# A minibinder against 2-C-methyl-D-erythritol 2,4-cyclodiphosphate synthase

The surface covered by the binder consisted of a stretch of loop and an adjoining helical patch on 2-C-methyl-D-erythritol 2,4-cyclodiphosphate synthase from Spirochaetota. All structures here were predicted, and every change in binding reflects a model's assessment of those interfaces, not a measurement.

Target sequence: MYTGLGYDIHKLVRNRKFILGNIEIPYSKGFLAHSDGDVLIHALIDALLGAGGFGDIGSYFPDNDPAYKGIDSSLLLQKTMTMLTNEKYQLINIDATIICQKPKIGTYKDIIKEKLSQLTGLPKERISIKGKTKECMDSAGKGKAVEVFCAVLIKRGE

Starting binder, 83 residues: GLEVAKNGKYYVLEDGKWKEVEDISELVQKFYKKAEARKVFIKALENLIKQYRKFLAKGEKSEELKDIFIEIKNALRIMKKLQ

The predicted pose of the binder on its target:
């Protein structure tokens, strides 16, 4: 059994889509990023790469590579899952904490779990999505950014 | 498409043929994920419209009205993509 911890943060700006867990959520702002800015999927990739001993997301999907400009982050997740499968790793559990002042995430948690289950093959009962605020204390708590902490558990199967 | 005949039976169009459906549970499972996602966005839209009307009635600031209006437009666009 191997654990991985991932983290990501993206600024919220106007004229961008708010895409979280491969679900577009209606909001007046979205993520400032070279990709689609899906901060949940990025933190998940970071956690998976860490658990597999591959390094971090920036080493595999650098911001300066034009192949990733505007990319749907689910494609990066699919590549990461293939890397794990090739080394005979099996994903066991996902636990993610989303720090987001607005929009409210609570009503979208179930469809996000369904999408992550489809993308990873993990049963949705093994996926936990938790929404938090920071009492308006920092950039994420003031609605200027969204943060995600993601923990995963993997095992080497046979 | 789904059709309902006068006798109350359900028919689904598959590969150009109408087939009678006795067990609607499989169709509900196929459409449950789509229907559930659509319900979430309909609920979001209803809440946004209520909020928009409340701000108009109070004479709220135009920037907040603009933001809610953009959210409503995005919710409509997302629902159009879902069906």

The binder's second helix lay along the target loop, from Arg14 to Ser28, while its first helix reached target Pro26 and the helical residues Tyr108, Ile111 and Glu114. Each candidate was built on, and compared with, the baseline, meaning the best design up to that point.

## The second helix and the target loop

The first replacement, N74D, made the binder far less likely to bind, by the model. Binder Asn74 had rested on target Pro26 and hydrogen-bonded to the backbone of Tyr27, whereas the aspartate variant could not be placed reliably. Aspartate is similar in shape but charged, and may have been costly to shield from water here.

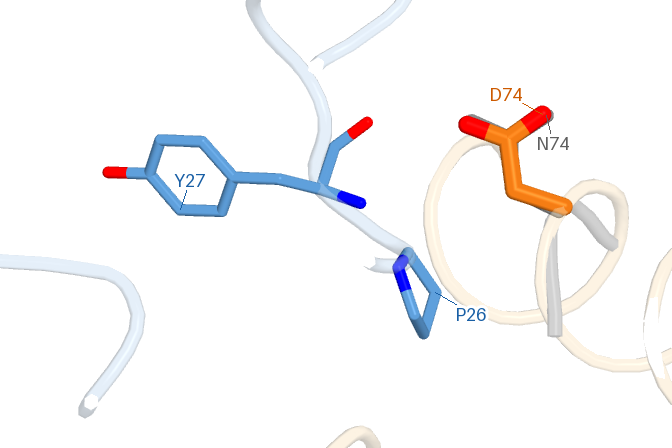
N74D beside target Pro26 and Tyr27, with the old side chain in gray, the new one in orange and target residues in blue. In every panel, a dashed line is a polar contact in that particular model; the text counts only contacts that most of the models share.

N74S, at the same position, was predicted to be tolerated, with essentially no change. Serine kept the contact with target Pro26 but gave up the backbone hydrogen bond. That bond thus appeared dispensable, pointing to charge as aspartate's problem. Asparagine was retained.

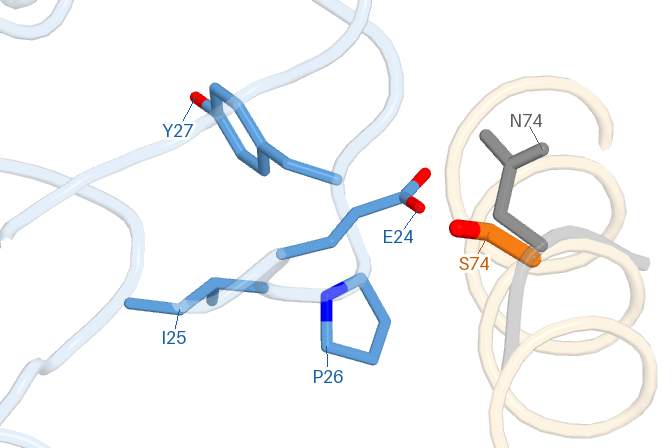
N74S with target Glu24, Ile25, Pro26 and Tyr27.

With E71R, computed binding went down sharply. Binder Glu71, one helical turn away, had lain against target Tyr27 and Ser28, and arginine left no dependable model of the complex. Either its length or its reversed charge could have been responsible.

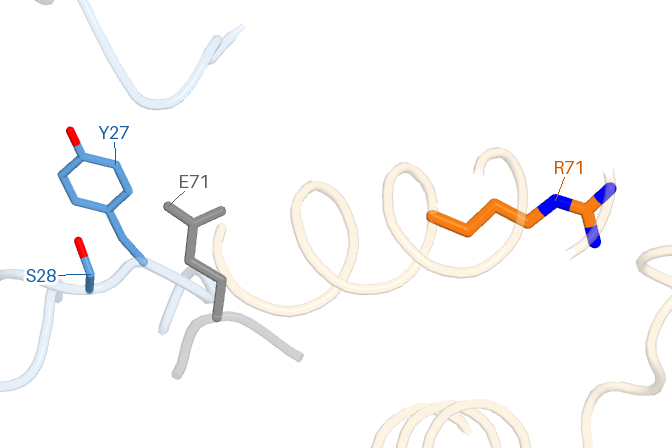
E71R, laid onto the earlier design's pose, near target Tyr27 and Ser28.

## The binder's first helix and sheet, and the target surface around Pro26

The candidate carrying F41Y scored above the baseline. Binder Phe41, in the first helix, had spanned both parts of the site, touching target Pro26, Tyr108 and Ile111. Tyrosine preserved these contacts and added a hydrogen bond to the backbone of Glu24, the probable source of the gain. This design became the baseline.

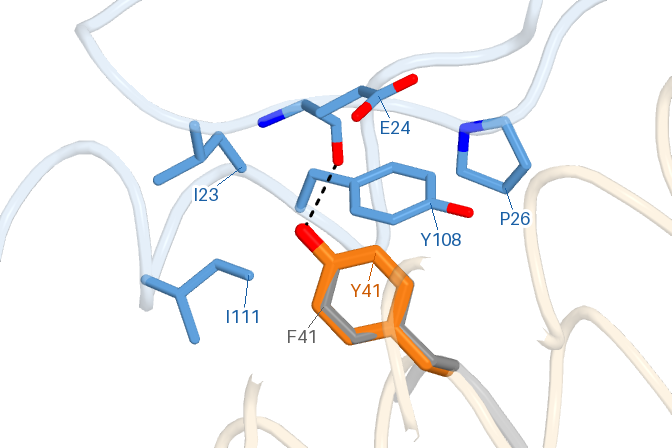
F41Y among target Ile23, Glu24, Pro26, Tyr108 and Ile111.

V12I left computed binding about level and was not kept. In the binder's second strand, neither valine nor the slightly larger isoleucine made lasting contact with the target.

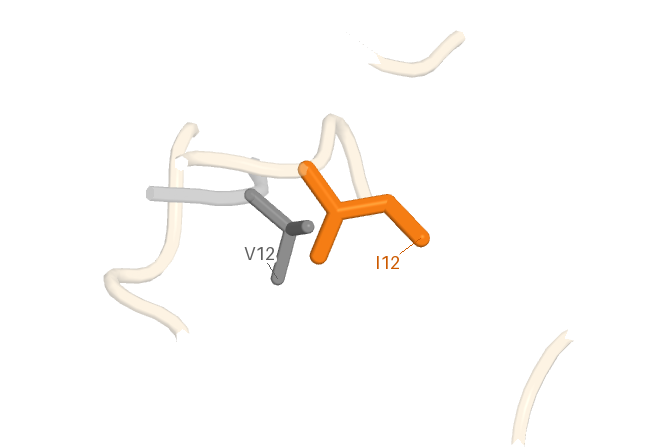
V12I, with the old binder laid onto the new pose and no target residue near enough to draw.

The predicted effect of E71K was strongly negative. As with arginine, the glutamate's contacts with target Tyr27 and Ser28 gave way to an uncertain binding position. Both replacements were long and cationic, so such side chains seemed ill-suited to this loop, perhaps because it already carried Arg14 and Lys17.

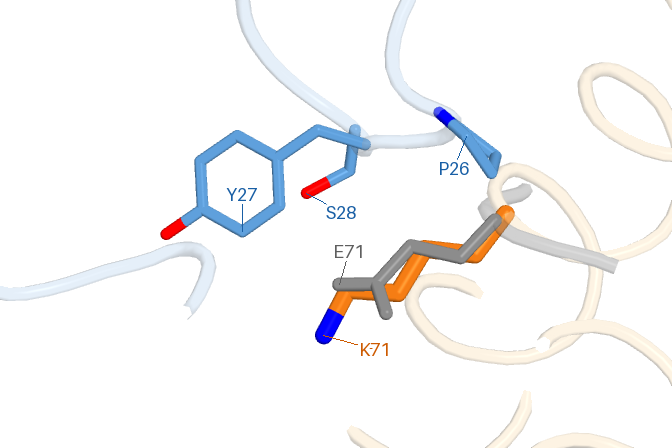
E71K near target Pro26, Tyr27 and Ser28.

Y41L was predicted to be severely damaging, and the model no longer settled on a trustworthy complex. Leucine could supply neither the hydrogen bond to target Glu24 nor a flat ring against Pro26 and Tyr108. Since phenylalanine had supported an interface without that bond, losing the ring was the likelier cause.

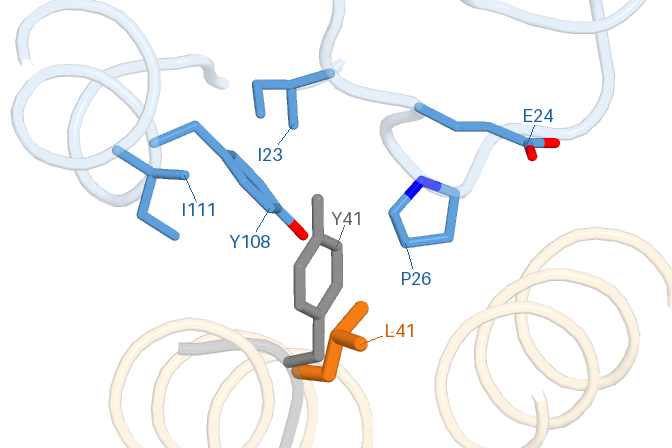
Y41L among target Ile23, Glu24, Pro26, Tyr108 and Ile111.

## The target's helical patch and the adjoining loop

Computed binding went up when Y32R, K33I, E36M and L65A were introduced together. On the binder's first helix, Tyr32 and Glu36 had made no consistent contact, while Lys33 had formed a salt bridge with target Glu114. Arg32 now supplied that bridge, Ile33 lay against Glu114, Lys115 and Gln118, and Met36 covered Asp110, Ile111 and Glu114. Position 65, in the second helix, stayed out of contact.

Elsewhere, binder Gln29 gained a hydrogen bond to target Ser117 and touched Gln118, while Tyr41 lost contact with Ile111. Broader nonpolar coverage plausibly helped, since even charged residues offer hydrocarbon stems to pack against, but no single replacement could be credited. All four entered the baseline.

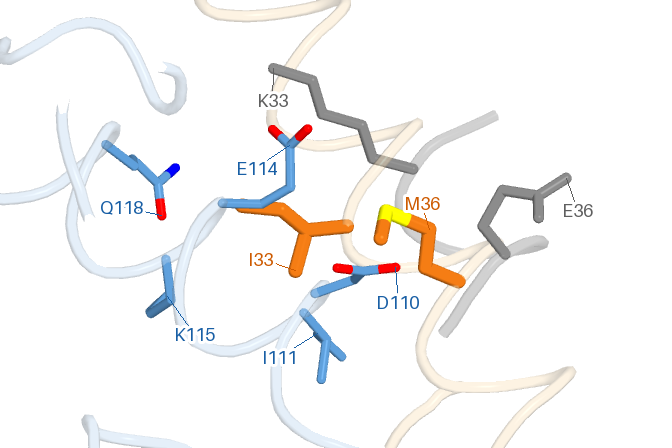
K33I and E36M against target Asp110, Ile111, Glu114, Lys115 and Gln118.

A candidate combining Q29E, Y41H, E63R and R77E scored below the baseline. Binder His41 reproduced the tyrosine's contacts, but Glu29 lost the bond to target Ser117 and brought negative charge close to Glu114. In the second helix, Arg63 pressed against the like-charged target Arg14, which Glu63 had only grazed. Replacing Arg77 removed a salt bridge with target Glu24, along with a possible repulsion from Lys17. The charge changes offered a reasonable explanation, although none was tested alone.

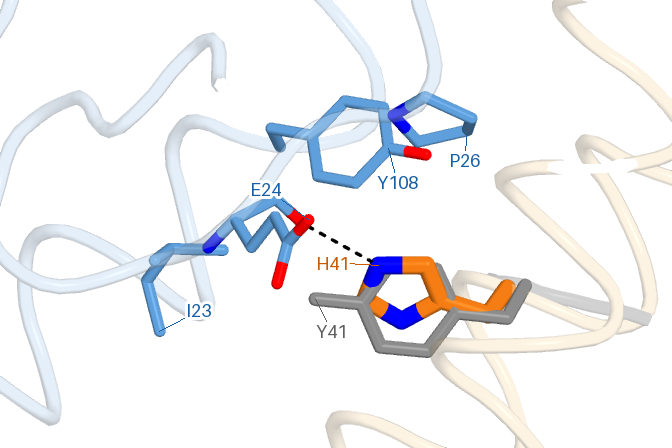
Y41H with target Ile23, Glu24, Pro26 and Tyr108.

The combination of Y41R, I70L, N74D and I78V was much less likely to bind, by the model, and yielded no credible arrangement of the two proteins. It removed the ring at binder position 41 and altered the residues resting on target Ser28 (Ile70) and on Glu24 and Pro26 (Ile78). Because N74D alone had been highly damaging in the predictions, little could be inferred about the others.

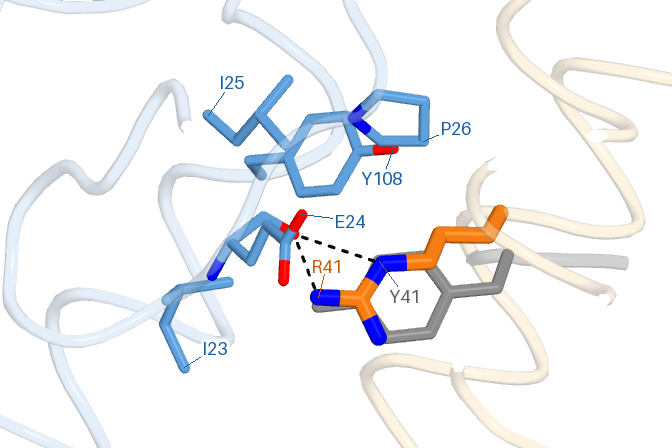
Y41R with target Ile23, Glu24, Ile25, Pro26 and Tyr108.

For Q29E, V40M, A44D and R77N together, computed binding again fell steeply. Binder Glu29 sat near target Glu114 and no longer touched Ser117 or Gln118. Met40 met Thr107 instead of Tyr108, Asn77 lacked the bridge to Glu24, and Ile33 lost Lys115. Asp44 hydrogen-bonded to and packed against Tyr108, which alanine had scarcely reached, but this evidently did not compensate. The blame could not be divided among them.

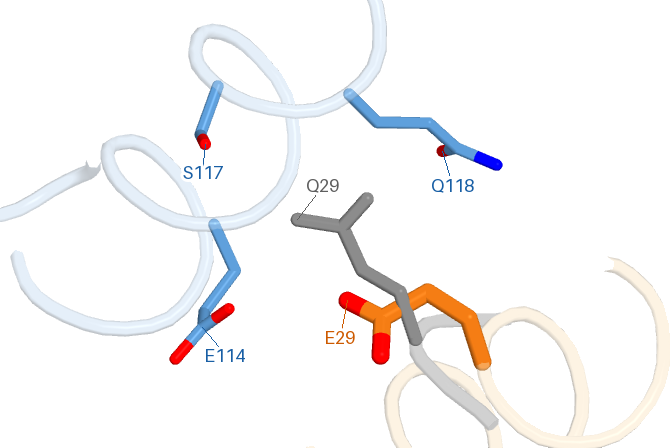
Q29E near target Glu114, Ser117 and Gln118.

The candidate with Q29L, R32Y, D67W and N74Y scored far below the baseline. Packing persisted at each position, but polar links disappeared: from binder 29 to target Ser117, 32 to Glu114, 67 to Arg14, and 74 to the Tyr27 backbone. Binder Ile33 and Ile70 also lost Lys115 and Ser28, respectively, although Tyr41 gained packing on Glu24 and Glu71 bonded to the Ser28 backbone. Collectively, hydrophobic bulk seemed a poor substitute for polar pairing.

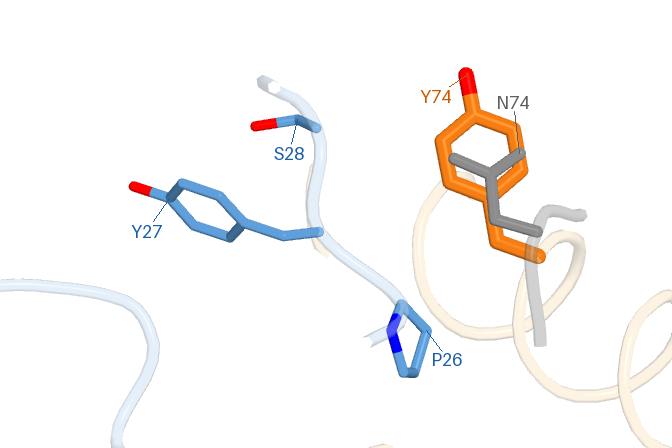
N74Y against target Pro26, Tyr27 and Ser28.

## The second helix and the binder's periphery

I78L was predicted to be advantageous and was adopted into the baseline. Binder Leu78 touched the same target residues as isoleucine, Glu24 and Pro26, so the local contacts did not explain the gain. Leucine is generally better suited to helices and may have seated the binder differently, since Gln29 gained a hydrogen bond to target Glu114 and Arg32 now also packed against it.

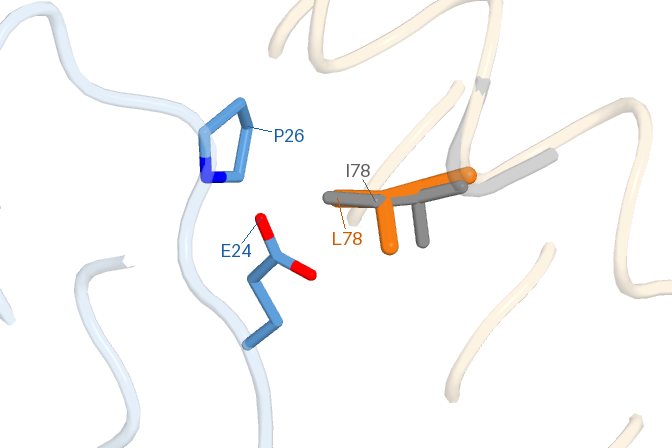
I78L beside target Glu24 and Pro26.

The predicted effect of N7D was negligible, and it was not retained. This binder loop position had no persistent target contact with either side chain, leaving the added charge without a partner.

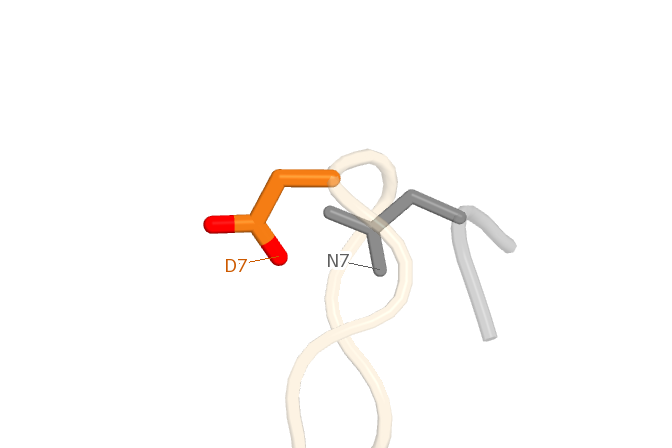
N7D, with the old binder laid onto the new pose and no target residue within drawing range.

D67N scored about even with the baseline, which therefore stood. The salt bridge from binder Asp67 to target Arg14 became a hydrogen bond, and contact with Ser28 remained. A neutral polar partner apparently sufficed.

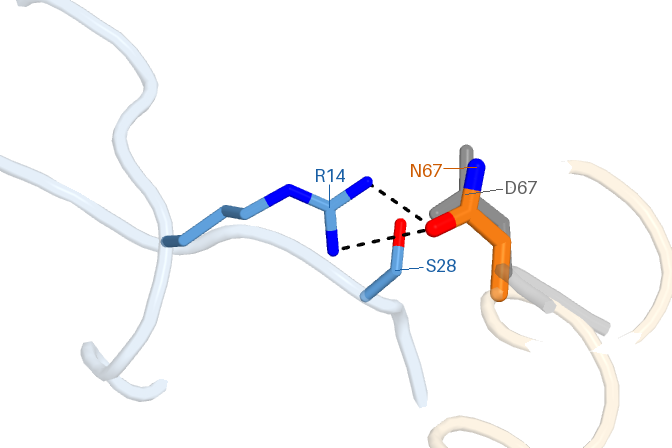
D67N with target Arg14 and Ser28.

## What the target wanted

The best design carried Y32R, K33I, E36M, F41Y, L65A and I78L. It scored far above the starting binder, and its interface was predicted with confidence.

Final binder: GLEVAKNGKYYVLEDGKWKEVEDISELVQKFRIKAMARKVYIKALENLIKQYRKFLAKGEKSEEAKDIFIEIKNALRLMKKLQ

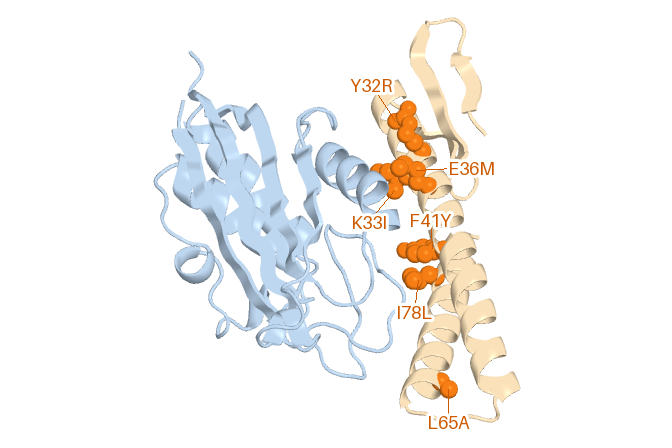
The final complex, with the target in pale blue, the binder in pale orange and side chains that differ from the start as orange spheres.

The predictions favored an aromatic ring at binder position 41, between target Pro26 and Tyr108, preferably tyrosine reaching the Glu24 backbone. Along the target loop, they favored leucine at 78, a small neutral polar residue at 74, glutamate at 71, and aspartate or asparagine at 67. On the helical patch, they favored nonpolar Ile33 and Met36, with Arg32 and Gln29 pairing with target Glu114, though only as a group. Binder Val40, Ile70, Ala75 and Arg77 also lined the interface but were never varied alone.

The model disfavored aspartate at 74, lysine or arginine at 71, and leucine at 41. Less certainly, it disfavored combinations that brought like charges near target Glu114 and Arg14 or traded polar partners for bulk.